# Mutating a minibinder against a Nocardia LpqN/LpqT family lipoprotein

The target is an LpqN/LpqT family lipoprotein from Nocardia.

Target sequence: MTTIAEFLAAANVQIAPVEPGAAGAPAVTIELPEEWQAVDRSVFPGAYGVWTLPPAGGWADNVVLLVGRFSKPADAQELLACAFTDARALPKWREIVADIAEFEGYPSADVVGTYSLETLDLWVHTRYVVVVAGTEEYLVQITVTAKADHENVDSDLLNNLVIRA

Starting binder sequence: MKKEYKNMTAKELEEILDNIFDNYKEEGVDDEEVIELPNAYSQKKFDLGKLSIYIQKFIKVLAEEEE

Structure prediction before any mutation:
């Protein structure tokens, strides 16, 4: 089983973090309900954005947005065939969805499932999108993570993702 | 008073990393693997999968500190 990182390494493709507002990069946003709070970017350097619900019971439901720029083009279909490997390696992973699709016209993949983080049972939804902007290519990876018994986190939250390349 | 994540000082972030480091030693994780956790933020080789998991672990620590 090959991860996206292993695929890129084998293809001699480096990937570099993208910050919001970087010249030439896609603008990536997510519209979240008011209760979601943005975490200052200094807390998670390298992340494009992180939002959480208020902490309770030793956990905070969260959205993590990562954007990486490729050093050269990578085959989107081969890359996305590797998209599910990271999730499938998680402790006690139980897969609900693993789909290759398109998002806003870009090749994409979605994975949904549950896993254990120590004593926590967590539900996760990750979407991967391979984006072309000018002559550059990017990986957008956005993950919603919530306690598996939290009924108040919308399973369709990632429909609010917007990519403007 | 609760402290919001966005207002953490460099010292508080350093303490969070130290706590994660200690937890991994207690679980028998190799010292080299624990050292690599901080490097996920500063490594020349950016790995979205590793960073995603490390952020989940950091959020757990931060949420425990907020209570």

All structures and binding outcomes here are computed predictions, with no measurements behind them.

## The binder's tail, helix 4 and helix 3

For binding to the target, is the E66A mutant an upgrade or a downgrade on the starting binder? A predicted upgrade. Glu66, at the end of binder helix 4, rests against the target's Pro55, and alanine does the same. The contacts do not explain the gain, though removing a negative charge from an acidic helix end may help. This mutant becomes the template, the design on which further mutations are made and against which they are judged.

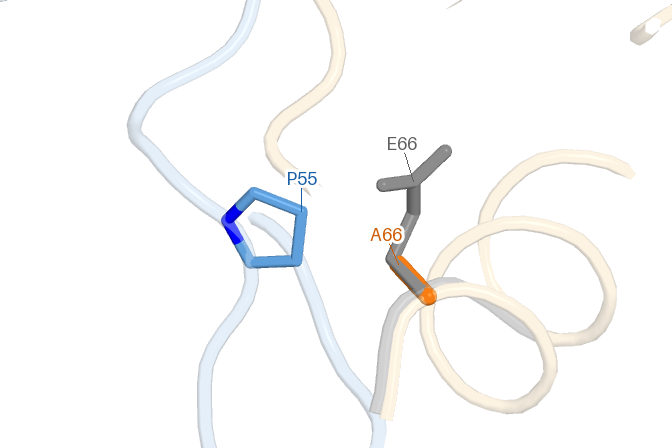
E66A beside target Pro55, with the old side chain in gray, the new one in orange and the target in blue. Each close-up shows one of several predicted models, with close polar atoms joined by dashes; the text goes by what most predictions agree on, which may be fewer bonds.

Is S52T expected to increase the binder's affinity? No; no change is expected. Ser52, in helix 4, only grazes the target's strand residues Leu66, Gln141 and Thr143. Threonine hydrogen-bonds to Gln141 and sits against Thr143, while binder Tyr41 loses contact with target Phe44. The closer local fit brings no evident net benefit, and the template stays.

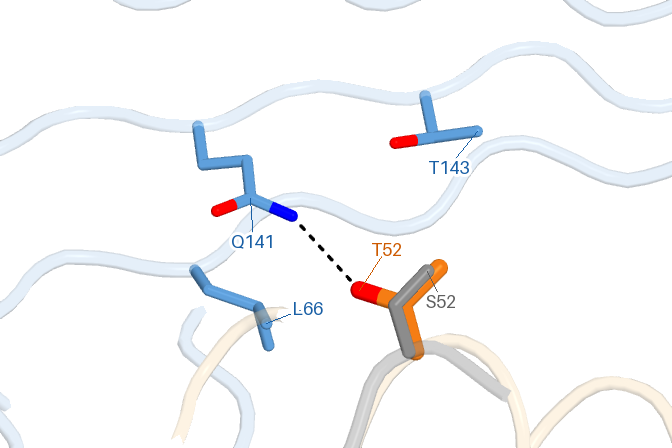
S52T with target Leu66, Gln141 and Thr143.

Rank P38L with S52T against the template: which binds more strongly? The mutant is predicted to be far stronger. Pro38, in binder helix 3, has no lasting target contact, whereas leucine reaches the target's Pro45. Binder Thr52 again meets target Gln141 and Thr143. Binder Ile35 settles onto target Val43 and Pro45, binder Tyr41 leaves target Phe44 and Pro45, and binder Lys25 forms a salt bridge with target Glu118.

Since S52T alone is neutral, P38L appears to make the difference, by itself or together with the threonine. Replacing proline, which often distorts helices, may let helix 3 sit better on this nonpolar target loop. Both mutations join E66A in the template.

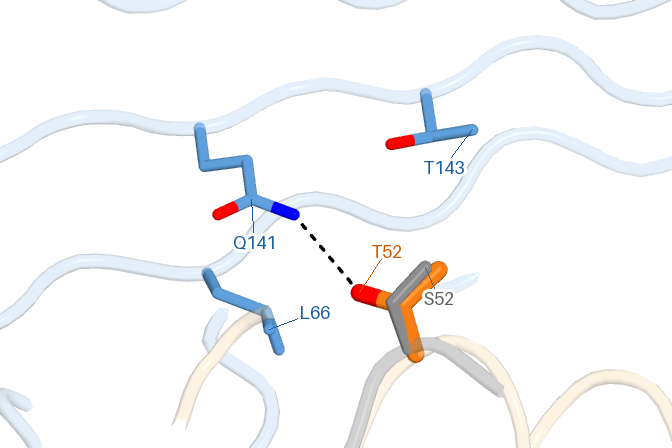
The S52T mutation of this pair, with target Leu66, Gln141 and Thr143.

## Helix 4 across the target's strands

Is L48G with I53S harmful or helpful? Neither, by prediction. Binder Leu48 lies against target Ile15, Leu66, Leu139 and Gln141, while glycine offers only a backbone hydrogen bond to Gln141. Serine at binder position 53 gives up isoleucine's contact with target Leu90. Neither large side chain seems essential, and the template is kept.

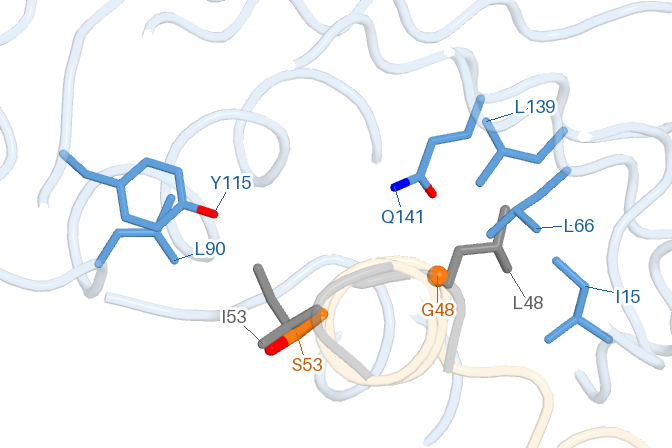
L48G and I53S with target Ile15, Leu66, Leu90, Tyr115, Leu139 and Gln141.

Is the I55L and Q56W mutant an upgrade or a downgrade? Neither; it is modelled as a sideways move. Leucine at binder position 55 keeps target Phe44 but loses Val64. Binder Gln56 leans on target Trp59 and hydrogen-bonds to Asn62 and Thr145. Tryptophan drops the Asn62 bond, retains the other partners and spreads to target Leu90, Tyr115 and Val124. There seems to be room for a large ring, but the pair is not adopted.

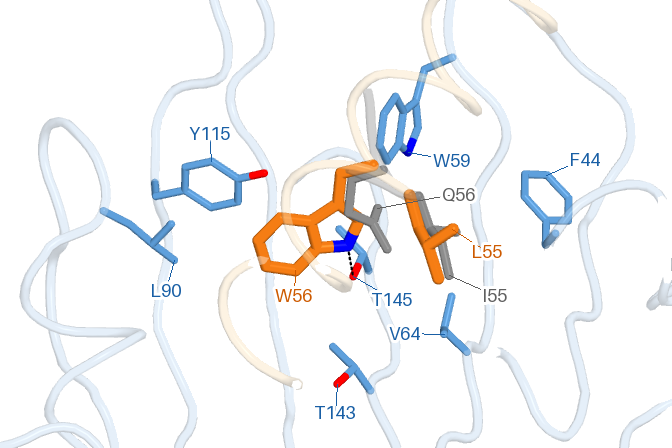
I55L and Q56W among target residues including Phe44, Trp59, Val64, Tyr115 and Thr145.

Are Q56S and F58Y together expected to increase affinity? No; it should stay about level. Serine at binder position 56 loses glutamine's hydrogen bonds and only skims target Trp59, Tyr115 and Thr145. Binder Tyr58 meets target Phe44 as phenylalanine does, although binder Leu62 loses touch with that ring. The glutamine's bonds may matter less than their neat geometry suggests. The template is unchanged.

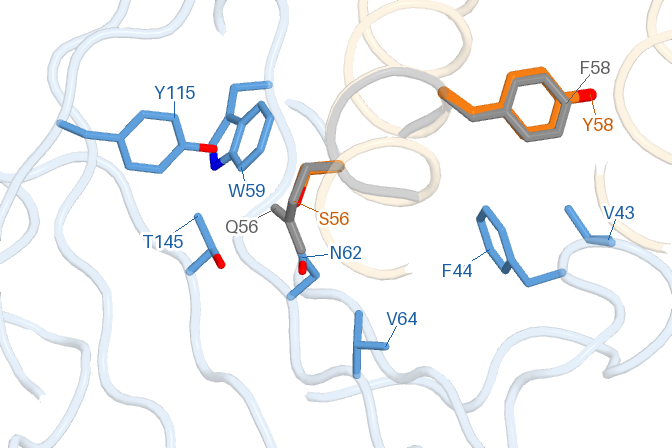
Q56S and F58Y with target residues including Phe44, Trp59, Asn62, Tyr115 and Thr145.

Which binds more strongly, L48Q or the template? Neither; their predictions look equivalent. Glutamine keeps leucine's contacts with target Leu66, Leu139 and Gln141, loses Ile15, and hydrogen-bonds to the target backbone at Gly68 and Leu139. Binder Thr52 loses its bond to Gln141. The site apparently accepts a polar side chain without rewarding it, so leucine remains.

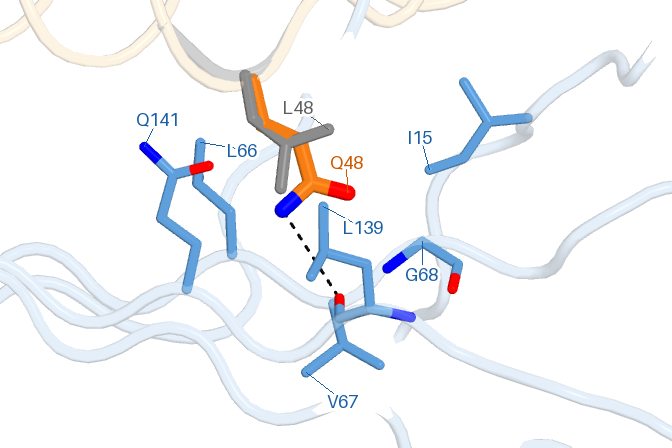
L48Q with target Ile15, Leu66, Val67, Gly68, Leu139 and Gln141.

## Helices 2 and 4 beside the target's loops

Is F21R with Q56T harmful or helpful? Very harmful, according to the prediction. Phe21, in binder helix 2, is at the edge of contact with target Glu118, and arginine finds no steady partner. Binder Thr56 keeps target Trp59 but loses the bonds to Asn62 and Thr145. The whole binder shifts: its Lys25 salt bridge breaks, its Ile35 leaves target Val43 and Pro45, its Tyr41 returns to Pro45, and its Ile55 reaches target Val50.

Serine and tryptophan are tolerated at position 56 in other pairs, so suspicion falls on F21R, which may disturb the binder's own packing. Neither mutation is tested alone, however, and both are rejected.

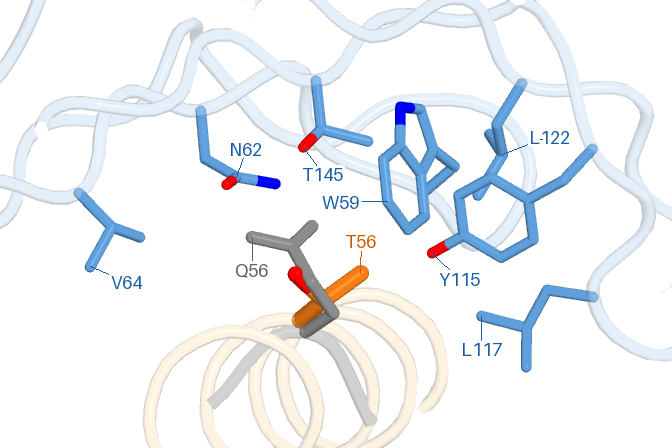
Q56T with target residues including Trp59, Asn62, Tyr115 and Thr145.

For binding, is E64Y an upgrade or a downgrade? Neither; the computed result is much the same. Glu64, late in binder helix 4, lies against the target's loop residue Gly58, which tyrosine hardly meets. Binder Gln56 trades its bond with target Asn62 for one with Tyr115, and the binder's Thr52 hydrogen bond and Lys25 salt bridge disappear. That bridge alone is therefore unlikely to explain the earlier large gain. Glu64 stays.

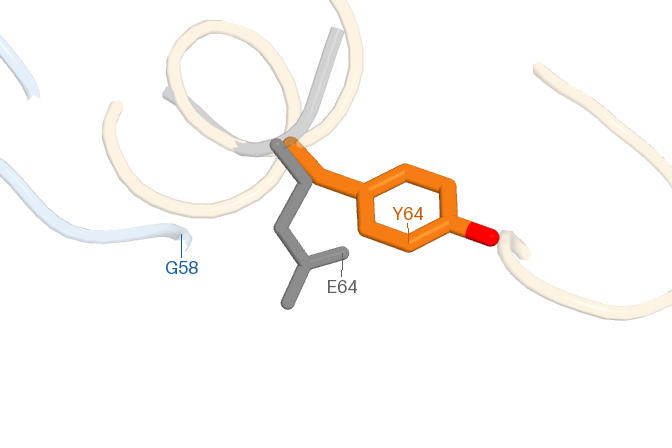
E64Y beside target Gly58.

Is F58Y alone expected to increase affinity? No; no change is expected. Either ring at this helix 4 position rests on target Phe44, so the added hydroxyl seems to offer little. Binder Gln56 again switches from target Asn62 to Tyr115, also leaving Trp59, and binder Thr52 loses its bond to target Gln141. The template keeps phenylalanine.

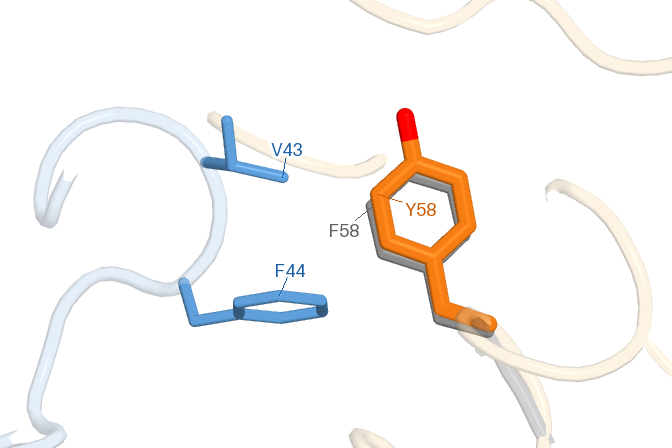
F58Y with target Val43 and Phe44.

Rank I53M with K60L against the template: which is stronger? Neither; their modelled binding is comparable. Binder Met53 keeps target Leu90 and adds Tyr115. Binder Lys60 lies along target Trp59, Leu117, Glu118 and Leu120, forming a salt bridge with Glu118. Leucine preserves most of that packing but loses Leu120 and the bridge. Either the charge is dispensable or the mutations offset each other, and the pair is set aside.

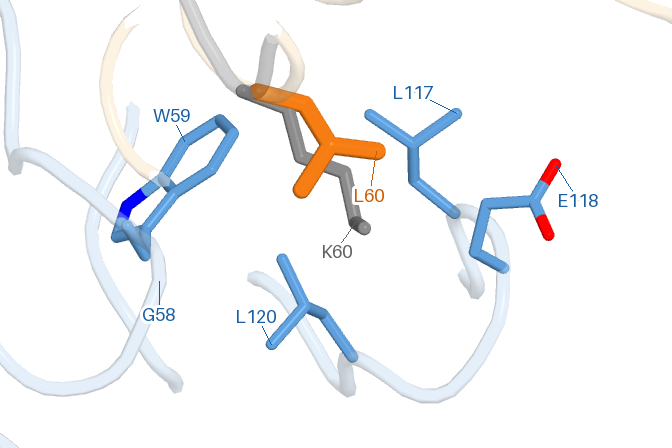
K60L with target Gly58, Trp59, Leu117, Glu118 and Leu120.

## The binder loop before helix 4

Is F46H with D47Q harmful or helpful? Harmful, the prediction suggests. Binder Phe46 nestles among target Ile15, Ala16, Pro17, Gly46, Val67 and Gly68, whereas histidine merely brushes Ile15. Binder Asp47 touches target Ala5 and sits near the like charge of target Asp86; glutamine removes that repulsion but holds no contact. Binder Leu48 also loses target Leu139 and Gln141, and binder Leu38 moves from target Pro45 to Phe44.

A smaller, more polar ring probably suits this largely nonpolar patch less well, though the effect of D47Q cannot be separated out. The template is retained.

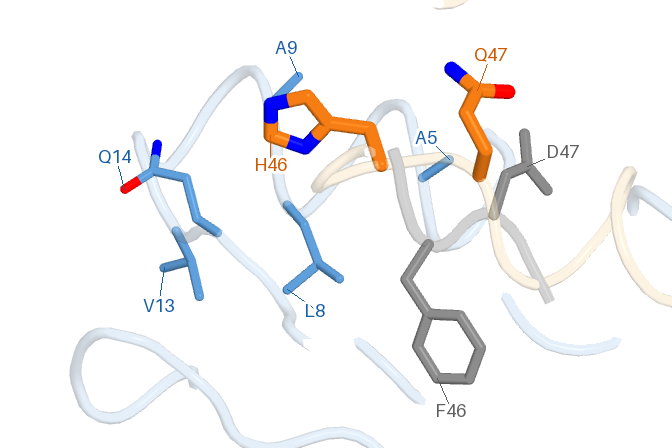
F46H and D47Q, with the old binder overlaid on the new pose, near target Ala5, Leu8, Ala9, Val13 and Gln14.

## The face and flanks of helix 4, with helix 3

Is K57D an upgrade or a downgrade? Neither; a sideways move is predicted. Binder Lys57 lies against target Leu117, which the shorter aspartate scarcely reaches, and binder Ile53 loses contact with target Leu90. The lysine makes no salt bridge with the target, which may be why reversing its charge is tolerated. The mutation is not carried forward.

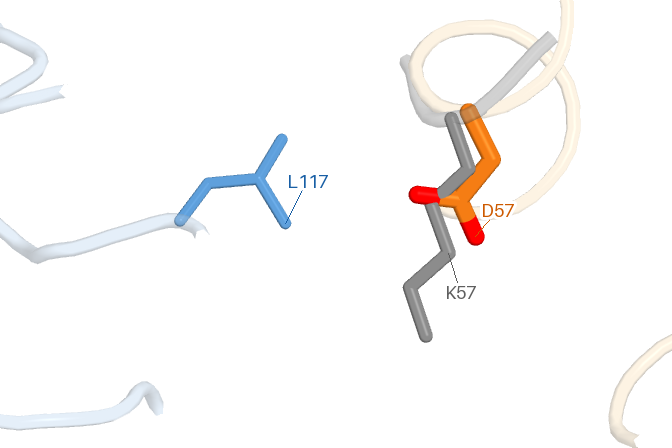
K57D beside target Leu117.

Is L48S with K57V expected to increase affinity? No; it is expected to hold steady. Serine at binder position 48 replaces leucine's broad packing with a hydrogen bond to target Gln141, while binder Thr52 loses its own bond there. Binder Val57 makes only slight contact with target Leu117. Binder Leu38 also parts from target Pro45, hinting that its value goes beyond that direct contact. The template stands.

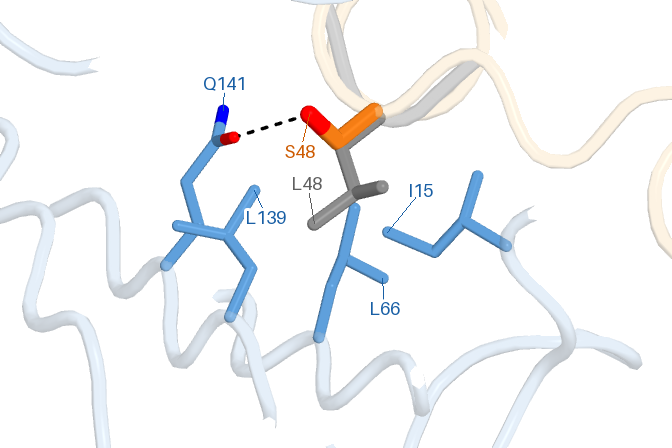
L48S with target Ile15, Leu66, Leu139 and Gln141.

Which binds more strongly, L48A with E67R or the template? Neither; they are computed to be about equal. Binder Ala48 only grazes target Leu66, Leu139 and Gln141. At the binder's terminus, Glu67 hydrogen-bonds to the backbone of target Gly57 and Gly58, and arginine keeps just the Gly57 bond. Both sites appear permissive, and neither mutation is taken up.

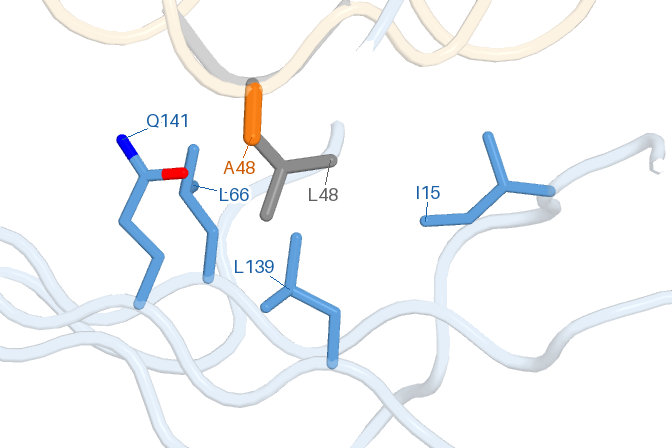
L48A with target Ile15, Leu66, Leu139 and Gln141.

Is S42L with T52S harmful or helpful? Neither, as modelled. Ser42, in binder helix 3, is only loosely near target Pro17, Pro45 and Gly46. Leucine presses against the latter two, while binder Phe46 loses Gly46. Binder Ser52 keeps the bond to target Gln141 without the Thr143 contact, which fits a minor role for threonine's methyl group. The template does not change.

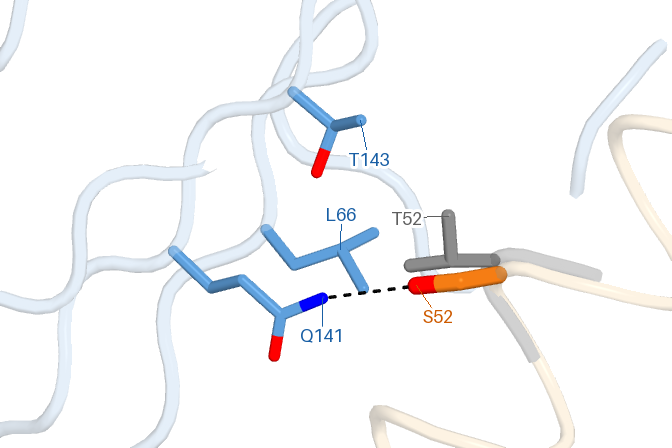
T52S with target Leu66, Gln141 and Thr143.

Is the L51Y and Q56S mutant an upgrade or a downgrade? Neither; predicted binding is similar. Binder Leu51 contacts target Gly46 and Leu66, while tyrosine keeps Leu66 and hydrogen-bonds to the backbone of target Pro45. Binder Ser56 again forfeits glutamine's bonds, and binder Leu38 loses Pro45. Gains and losses may cancel, or all may be small. The pair is left out.

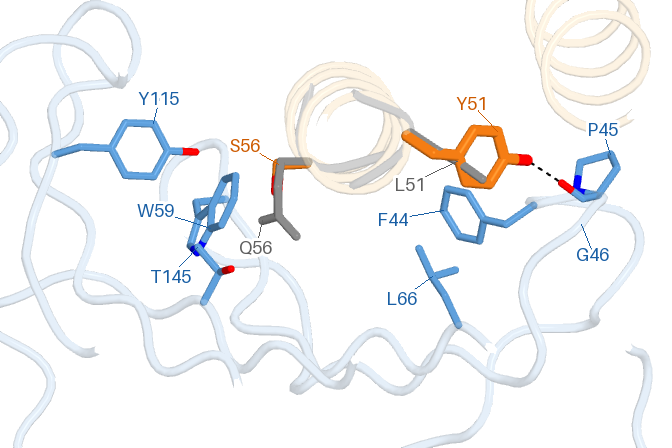
L51Y and Q56S with target residues including Pro45, Gly46, Trp59, Leu66 and Thr145.

Is L48M expected to increase affinity? No; no change is expected. Methionine keeps all of leucine's partners, adds target Val67 and makes a backbone hydrogen bond to target Gln141, while binder Lys60 loses its packing against target Glu118. Extra contact at position 48 seems to matter as little as reduced contact, so leucine stays.

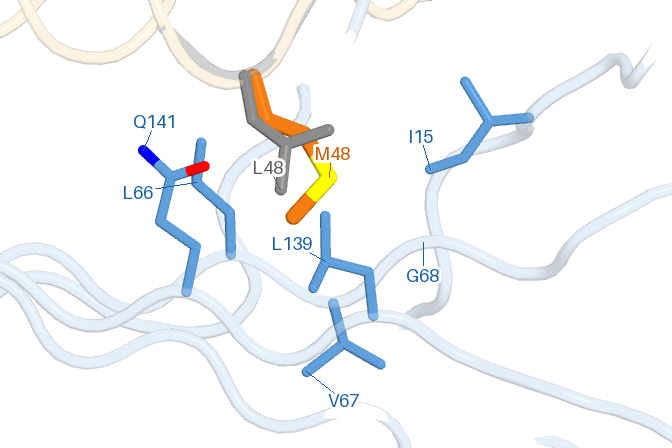
L48M with target Ile15, Leu66, Val67, Gly68, Leu139 and Gln141.

## What the target wants from a binder

The best design carries P38L, S52T and E66A, and is predicted to bind far better than the start, with a confidently modelled interface.

Final binder sequence: MKKEYKNMTAKELEEILDNIFDNYKEEGVDDEEVIELLNAYSQKKFDLGKLTIYIQKFIKVLAEEAE

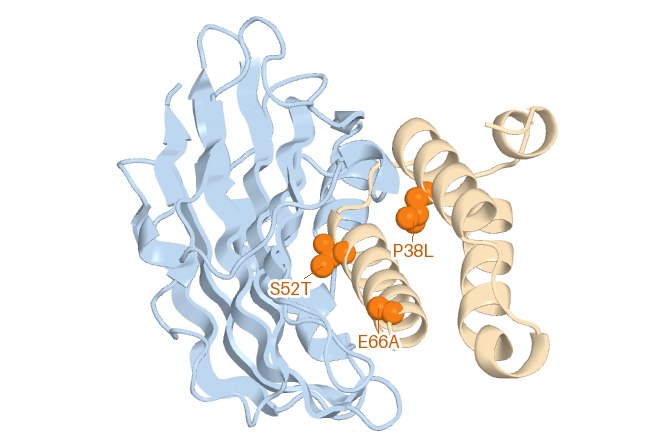
The final complex, with the target in pale blue, the binder in pale orange and side chains that differ from the start as orange spheres.

The predictions favor nonpolar cover for the target's Val43, Phe44 and Pro45 loop. Leucine rather than proline at binder position 38, with Ile35 seated alongside, accompanies the large gain, and binder Ile55, Phe58, Ile59 and Leu62 surround Phe44. They also favor keeping binder Phe46 against the target patch around Ile15 and Pro17, and alanine over glutamate at binder position 66.

Helix 4 supplies much of the remaining interface but is forgiving. Its position 48 accepts small, polar or long nonpolar side chains, and position 52 takes serine or threonine. The hydrogen bonds of binder Gln56 and either salt bridge to target Glu118 can be lost without a net predicted cost, and added contacts along this helix do not reliably help.

The predictions disfavor F21R with Q56T, strongly, and F46H with D47Q. Each pair replaces a binder phenylalanine with a more polar residue, so keeping both rings is the cautious choice, even though Phe21 has almost no contact with the target.